A binder for this site on nucleoredoxin-like protein 2 from Limulus polyphemus has to cover a largely helical patch of aromatic and aliphatic side chains while accommodating the acidic groups around it. Covering a nonpolar surface releases water, but each polar group buried along the way needs a new partner. All structures and outcomes here are computational predictions of the interface, and none has been tested by experiment.

The target sequence is: MELIKETKLIKRDKSEVEAKEFLRNKDLVGFFFGNRSCPWCLGFTSYLDDIYLKLQKQGASFEVVLISSDDKEEAMFGYMDQMEIGWPAIPFNSDVRQKLIQLYDVQAIPALIVVKKDGTVVTKDGVEELEEKEVEAFSEWSR

The starting binder is a nanobody: EVQLVESGGGVVQPGGSLRLSCVASRIMSKNTMVAWYRQTPGNQRDWLATISGERHRVYADSVKGRFTVSRDNAKNTVYLQMNSLRPEDTALYYCRDYFSQYWGQGTLVTVSS

Here is the predicted structure of the unmutated complex.
Amino acid sequence: MELIKETKLIKRDKSEVEAKEFLRNKDLVGFFFGNRSCPWCLGFTSYLDDIYLKLQKQGASFEVVLISSDDKEEAMFGYMDQMEIGWPAIPFNSDVRQKLIQLYDVQAIPALIVVKKDGTVVTKDGVEELEEKEVEAFSEWSR
Amino acid sequence: EVQLVESGGGVVQPGGSLRLSCVASRIMSKNTMVAWYRQTPGNQRDWLATISGERHRVYADSVKGRFTVSRDNAKNTVYLQMNSLRPEDTALYYCRDYFSQYWGQGTLVTVSS
């Protein structure tokens, strides 16, 4: 959480928000690691966004941030547009992308790392847990 | 480990249709991601489509509008419906789930010109 608080987040329309403000008072944050060239990332992103929208409709205190491993900025935005992602990304030029990969030891994508607002890791297996539990994964993460 | 077995390949004329099946050796989660690929001799496997959950489907541009991926969880099966087939669709077709580390034998589709 400390790594991200000082950065801006960027939405698919290229508007920016301060990470500190975007994540203010959110109980859980999901860091989603993916890229446009990974077929599994494409499939999971669509599923994740559907679950996220259901959770938002239910008033869940949960936000998602994309950490792209695309090799070009236009590929990152192309991915966000293609998948119609409603959640922001770490800016392409930010060194925070690599710092988060290293911090959470992300070795394969897609990966979904769920953390509490204080930075405590709730799970590193968010992809599998969403596939098994759907919206109920949030209830288990919140305990 | 889940093993996936491909079937339903055959010989079809251009413009024809064919439905491939991908049957799992054990019950998969209803939301397990499954992807279809194809391969011609001497080339890498090309990704075609991925299904995630009941309705989340993504396609490669080369097959969008012609191929449809679907699942029947009661039969533990994922399908690839191929329409408007072309000679360049001739290939060995494979399915793979998200957790699999192995390729099956595949199923051969031949579109005669």

Residues are numbered sequentially along each chain, not by an antibody scheme. Each variant is made from, and compared with, the best design so far, called the template.

The first mutation is D97I, in the binder's CDR3, where the aspartate only grazes target W40. Predicted binding is greatly improved, and this variant becomes the template. Isoleucine also only grazes W40, while binder M33 gains contact with target G43 and binder H56 loses its hydrogen bond to target D50. These shifts hardly explain the gain; removing a charge near a nonpolar patch may help.

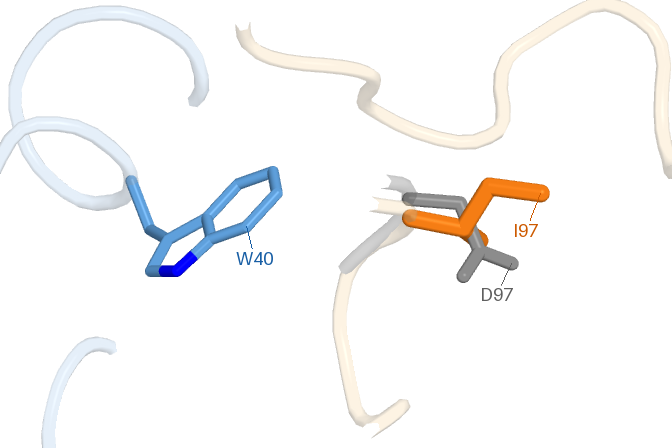
D97I beside target W40, with the old side chain gray, the new one orange and target residues blue. These views use one predicted model apiece and draw its polar contacts as dashes; the text counts only contacts that most of the models share.

Y98H changes a CDR3 tyrosine that lies against target W40, P110 and V127 and hydrogen-bonds to the P110 backbone. Predicted binding is essentially unchanged, so the template stays. Histidine keeps W40, gives up P110 and V127, and hydrogen-bonds to target E131. The new polar link, along with others gained in CDR2, may offset the losses.

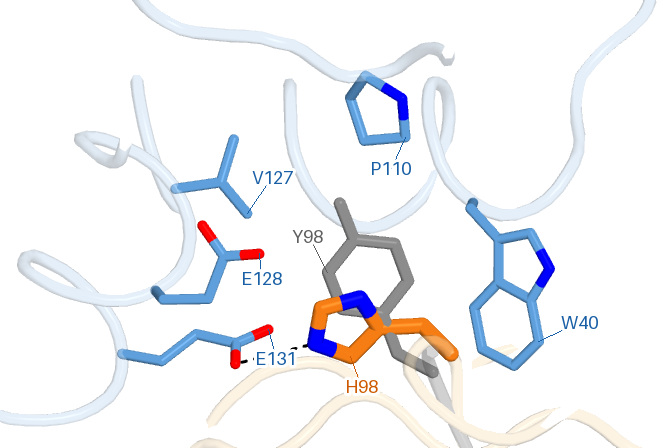
Y98H with target W40, P110, V127, E128 and E131.

In CDR2, H56E replaces a histidine that hydrogen-bonds to the side chain and backbone of target S46 and rests against S46, Y47 and D50. The variant ranks far lower, and no reliable binding arrangement emerges. A plausible cause is that glutamate removes the ring and puts a negative charge beside D50.

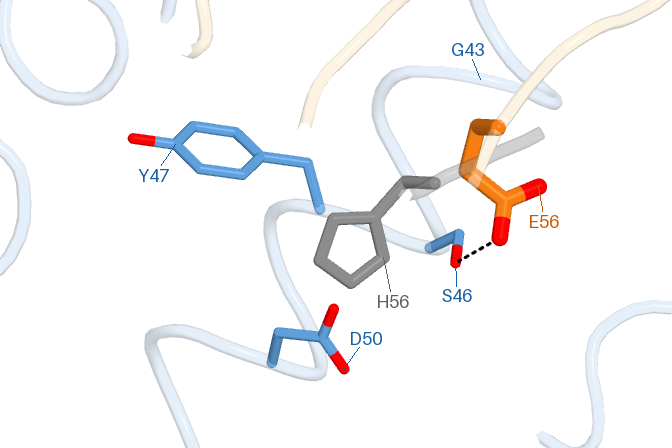
H56E with target G43, S46, Y47 and D50.

V58W enlarges a CDR2 valine that touches target L42. The predicted effect is strongly negative. The nanobody cannot be placed with confidence, so its new contacts are unknown, but an indole may simply be too large to fit against this helix.

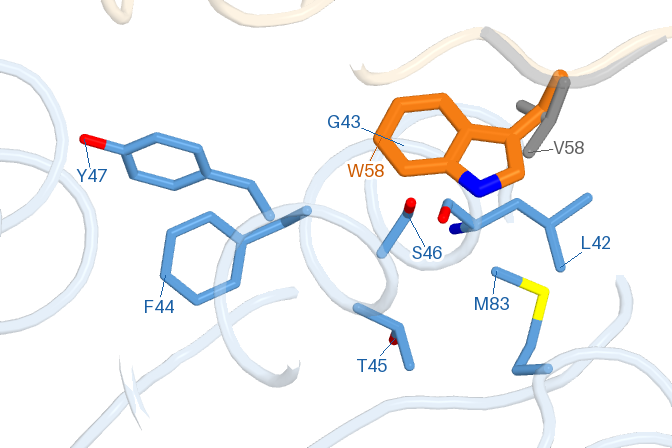
V58W laid onto the earlier design's pose, with target L42 through Y47 and M83.

R96M alters the CDR3 arginine that lies against target W40. The mutation is computed to be highly unfavorable, leaving the binding geometry uncertain. Methionine offers a long nonpolar chain but lacks the flat, charged guanidinium group, which can pair well with a tryptophan ring.

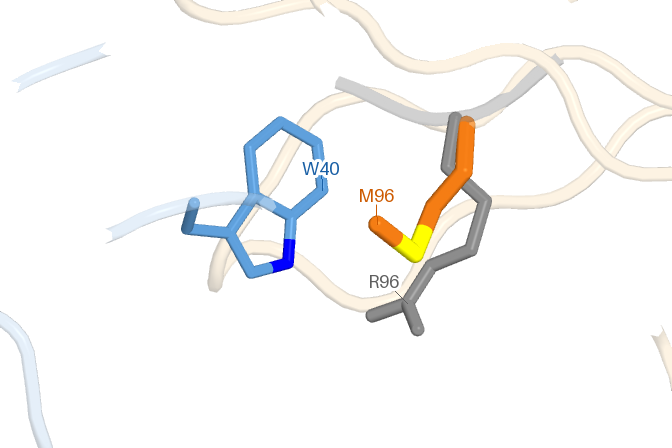
R96M laid onto the earlier design's pose, with target W40.

R96K puts lysine in place of the same arginine next to target W40. Predicted binding is sharply reduced. Lysine still reaches W40, and the only contact lost is between binder M33 and target G43, which explains little. Taken with methionine, this suggests that neither length nor positive charge is enough, and that guanidinium itself matters.

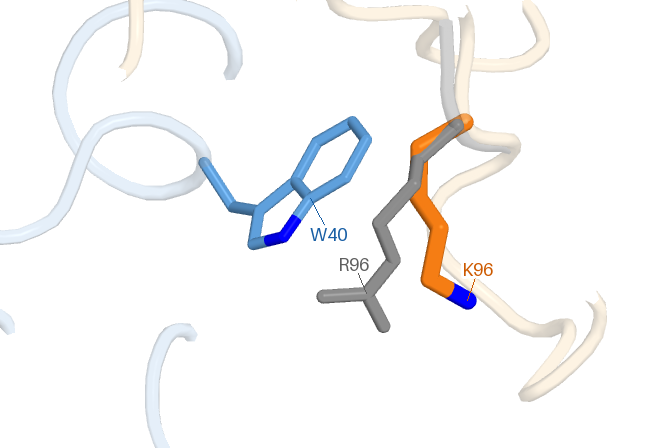
R96K beside target W40.

I97V shortens the template's isoleucine, which just brushes target W40. The variant ranks about level and is not carried forward. Valine makes the same marginal contact, consistent with a position that prefers a nonpolar residue to aspartate but is indifferent to one methylene group.

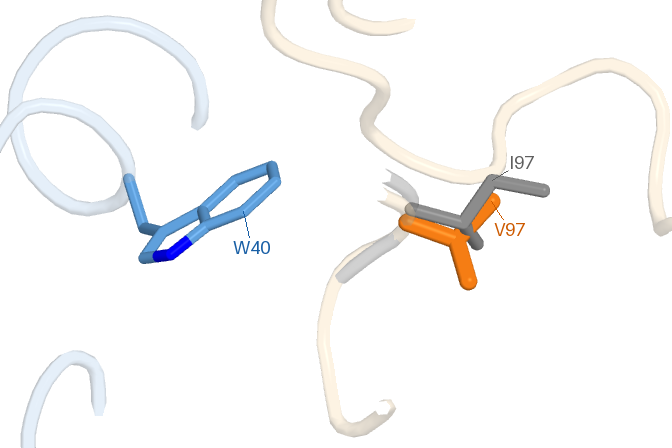
I97V beside target W40.

In CDR1, N31I replaces an asparagine that hydrogen-bonds to target Y47, E134 and the E131 backbone, while nestling against Y47 and E131. The predicted effect is negative and large. Isoleucine makes no consistent target contact, and binder H56 loses a hydrogen bond to target S46. Neighbors find new contacts with target E131 and E132, but these apparently cannot replace the amide's network.

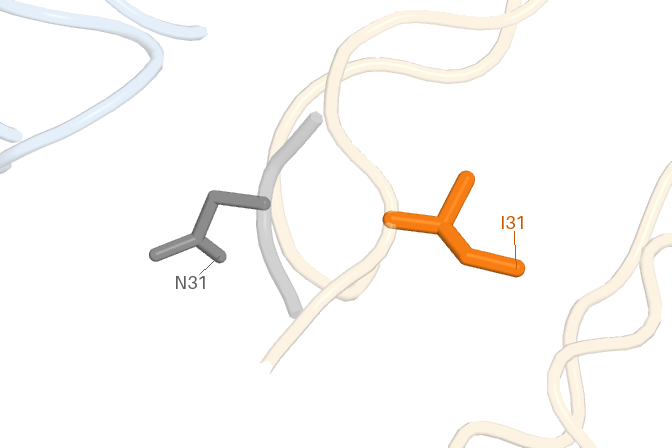
N31I with the old binder laid onto the new pose, and no target residue close enough to draw.

N31H gives histidine the place of that asparagine among target Y47, E131 and E134. It ranks lower, though the drop is smaller than with isoleucine. Histidine touches these residues and keeps the hydrogen bond to E134, but not those to Y47 and the E131 backbone. Binder K30 also loses its salt bridge to E134. Polarity seems to help, with the compact amide fitting best.

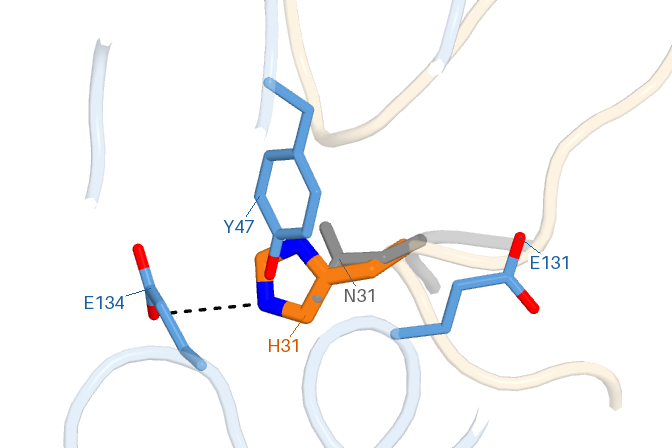
N31H with target Y47, E131 and E134.

Y98F removes the hydroxyl from the tyrosine that touches target W40, P110 and V127 and bonds to the P110 backbone. Predicted binding is much reduced, and no dependable pose is found. Since histidine is tolerated here, the likely requirement is a ring that can also hydrogen-bond, whether to P110 or to another partner.

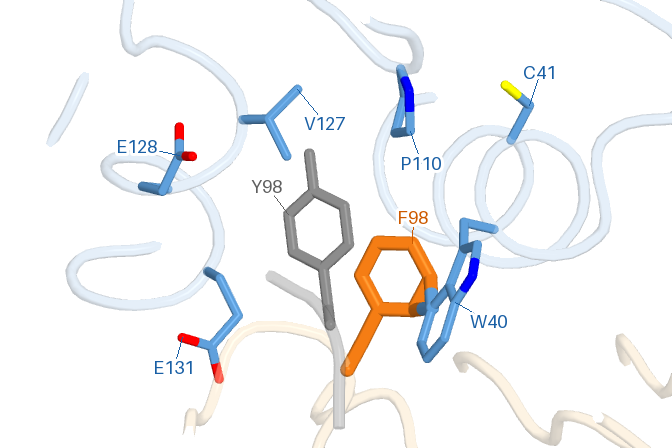
Y98F with target W40, C41, P110, V127, E128 and E131.

S52V changes a CDR2 serine that sits against target G43. This is computed to be highly favorable and becomes the template, retaining I97. Valine touches both G43 and Y47, and binder V58 now reaches G43 as M33 lets go of it. Glycine leaves the helix surface open, and a small branched side chain probably fills that space better than serine.

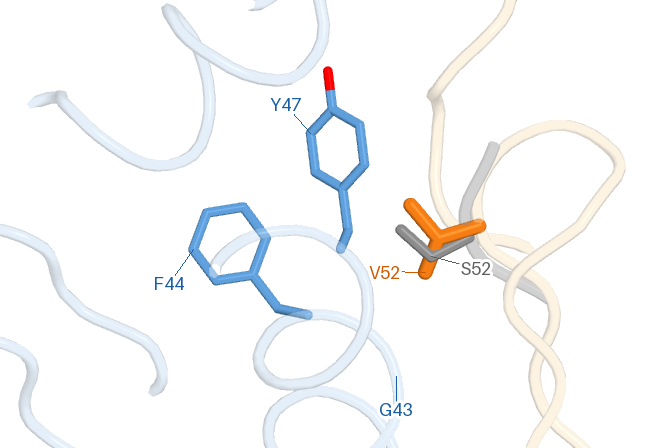
S52V with target G43, F44 and Y47.

H56T returns to the histidine that bonds to target S46 and lies along Y47 and D50. The variant ranks well below the template. Threonine touches only G43 and S46, without hydrogen-bonding, and binder T50 loses its bond to the target P39 backbone. Like glutamate, threonine seems unable to supply histidine's combination of a broad ring and well-placed polar atoms.

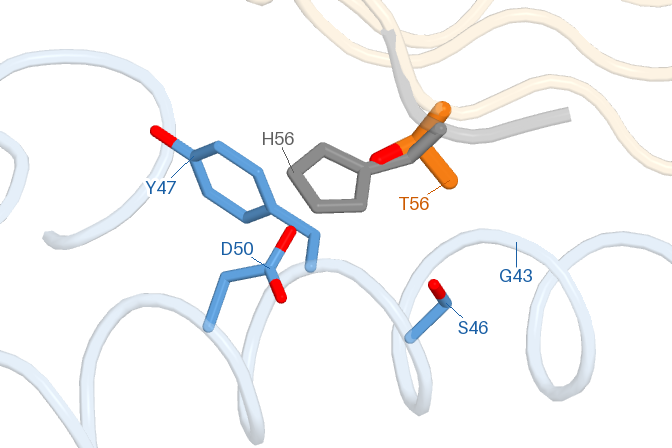
H56T with target G43, S46, Y47 and D50.

T50V swaps hydroxyl for methyl on a CDR2 threonine that hydrogen-bonds to the target P39 backbone and touches W40. The predicted effect is positive, and V50 joins I97 and V52 in the template. Valine rests against both P39 and W40, while binder Y98 slips away from target V127. Nonpolar contact here appears to be worth more than the lost hydrogen bond.

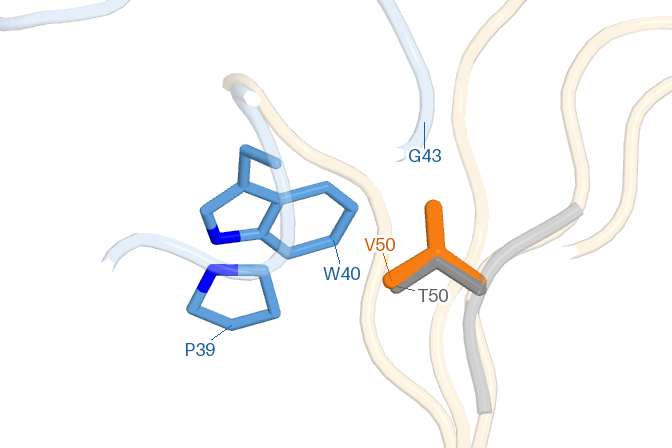
T50V with target P39, W40 and G43.

F99Y adds a hydroxyl to a CDR3 phenylalanine that has no persistent target contact in this template. Predicted binding is about the same, and the template stands. Tyrosine likewise finds no lasting partner, so the hydroxyl presumably has little to contribute.

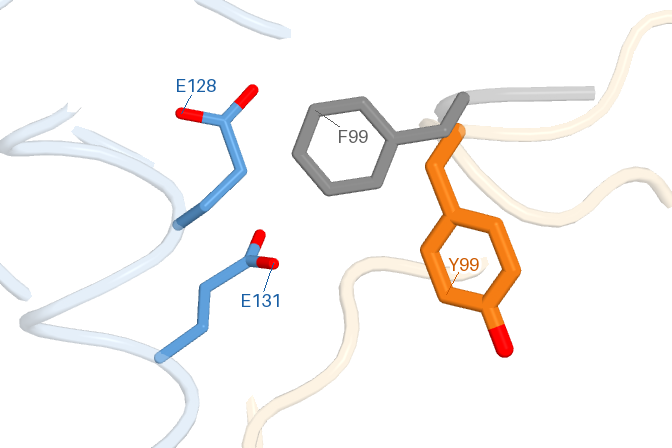
F99Y with target E128 and E131.

S29Q lengthens a CDR1 serine that hydrogen-bonds to the target E131 backbone. The mutation is computed to be roughly neutral and is set aside. Glutamine touches target E132 instead, apparently an even exchange at the acidic edge.

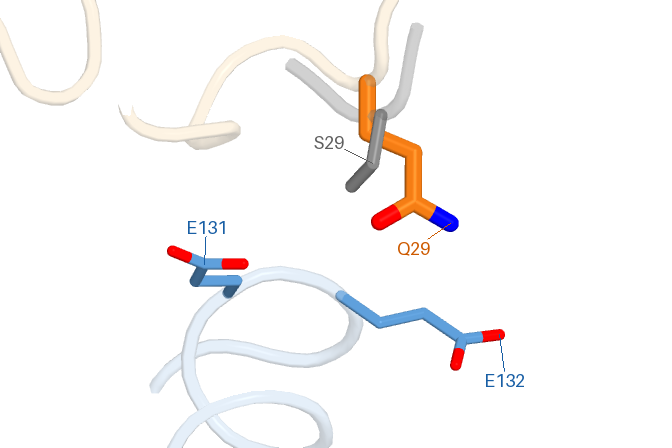
S29Q with target E131 and E132.

F99L makes the loosely engaged phenylalanine aliphatic. The ranking hardly moves, and F99 is retained. Leucine touches target E128 and binder Y98 regains target V127, a reminder that added contacts need not improve a design.

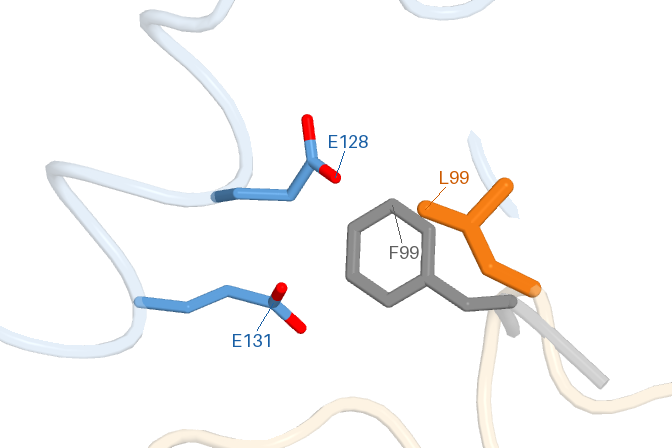
F99L with target E128 and E131.

V34W enlarges a CDR1 valine that only skims target W40. The predicted effect is negligible, so the template keeps valine. Tryptophan is just as marginal a contact, suggesting that this side chain points away from the interface.

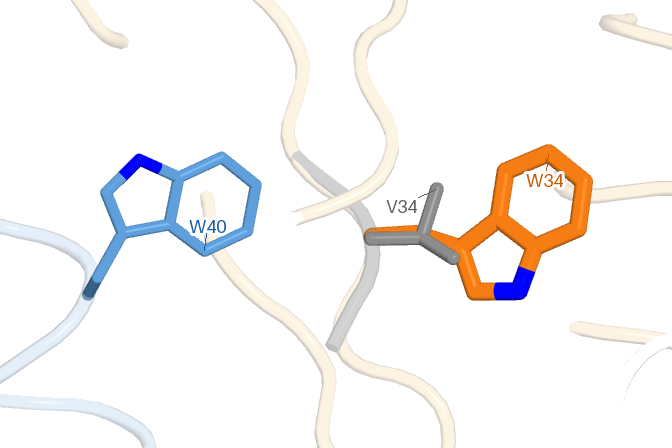
V34W beside target W40.

M33Y replaces a CDR1 methionine that fits against target W40, F44 and E131 and bonds to E131 through its own backbone. Predicted binding is substantially reduced. Tyrosine touches the same residues but loses the backbone bond; binder V50 also parts from target W40, and V58 shifts from target G43 toward M83. A rigid ring probably displaces neighbors that flexible methionine accommodates.

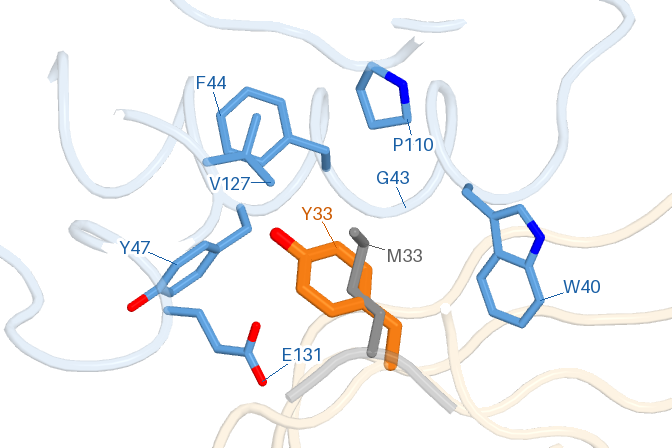
M33Y with target W40, G43, F44, Y47, P110, V127 and E131.

The best design overall is T50V+S52V+D97I, which ranks far higher than the start and has a confidently predicted interface.

Its sequence is: EVQLVESGGGVVQPGGSLRLSCVASRIMSKNTMVAWYRQTPGNQRDWLAVIVGERHRVYADSVKGRFTVSRDNAKNTVYLQMNSLRPEDTALYYCRIYFSQYWGQGTLVTVSS

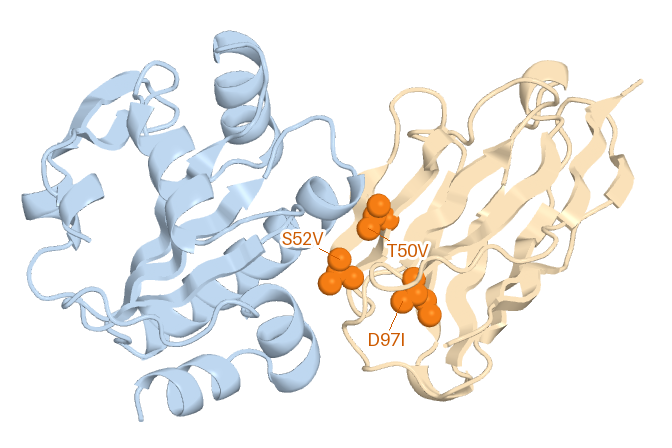
The final complex, with the target pale blue, the binder pale orange and side chains that differ from the start as orange spheres.

For this target, the predictions favor compact nonpolar side chains over P39, W40, L42 and G43, surrounded by precisely placed polar groups. On the binder, that means valine at 50, 52 and 58 and flexible methionine at 33, with A35 and framework W47 also covering the patch. Isoleucine or valine is preferred to aspartate at 97, despite little direct contact. Target W40 is the hub, and is best met by arginine at 96 and a hydrogen-bonding ring, tyrosine or histidine, at 98.

Around the rim, the predictions favor binder H56 against target S46, Y47 and D50, and binder N31 linking target Y47, E131 and E134, with binder K30 supplying a salt bridge to E134. Binder positions 29, 34 and 99 tolerate the substitutions tried without gaining from them. The changes to avoid are bulky aromatics at 33 or 58, an acidic or short residue at 56, lysine or methionine at 96, and loss of the hydrogen-bonding groups at 31 or 98.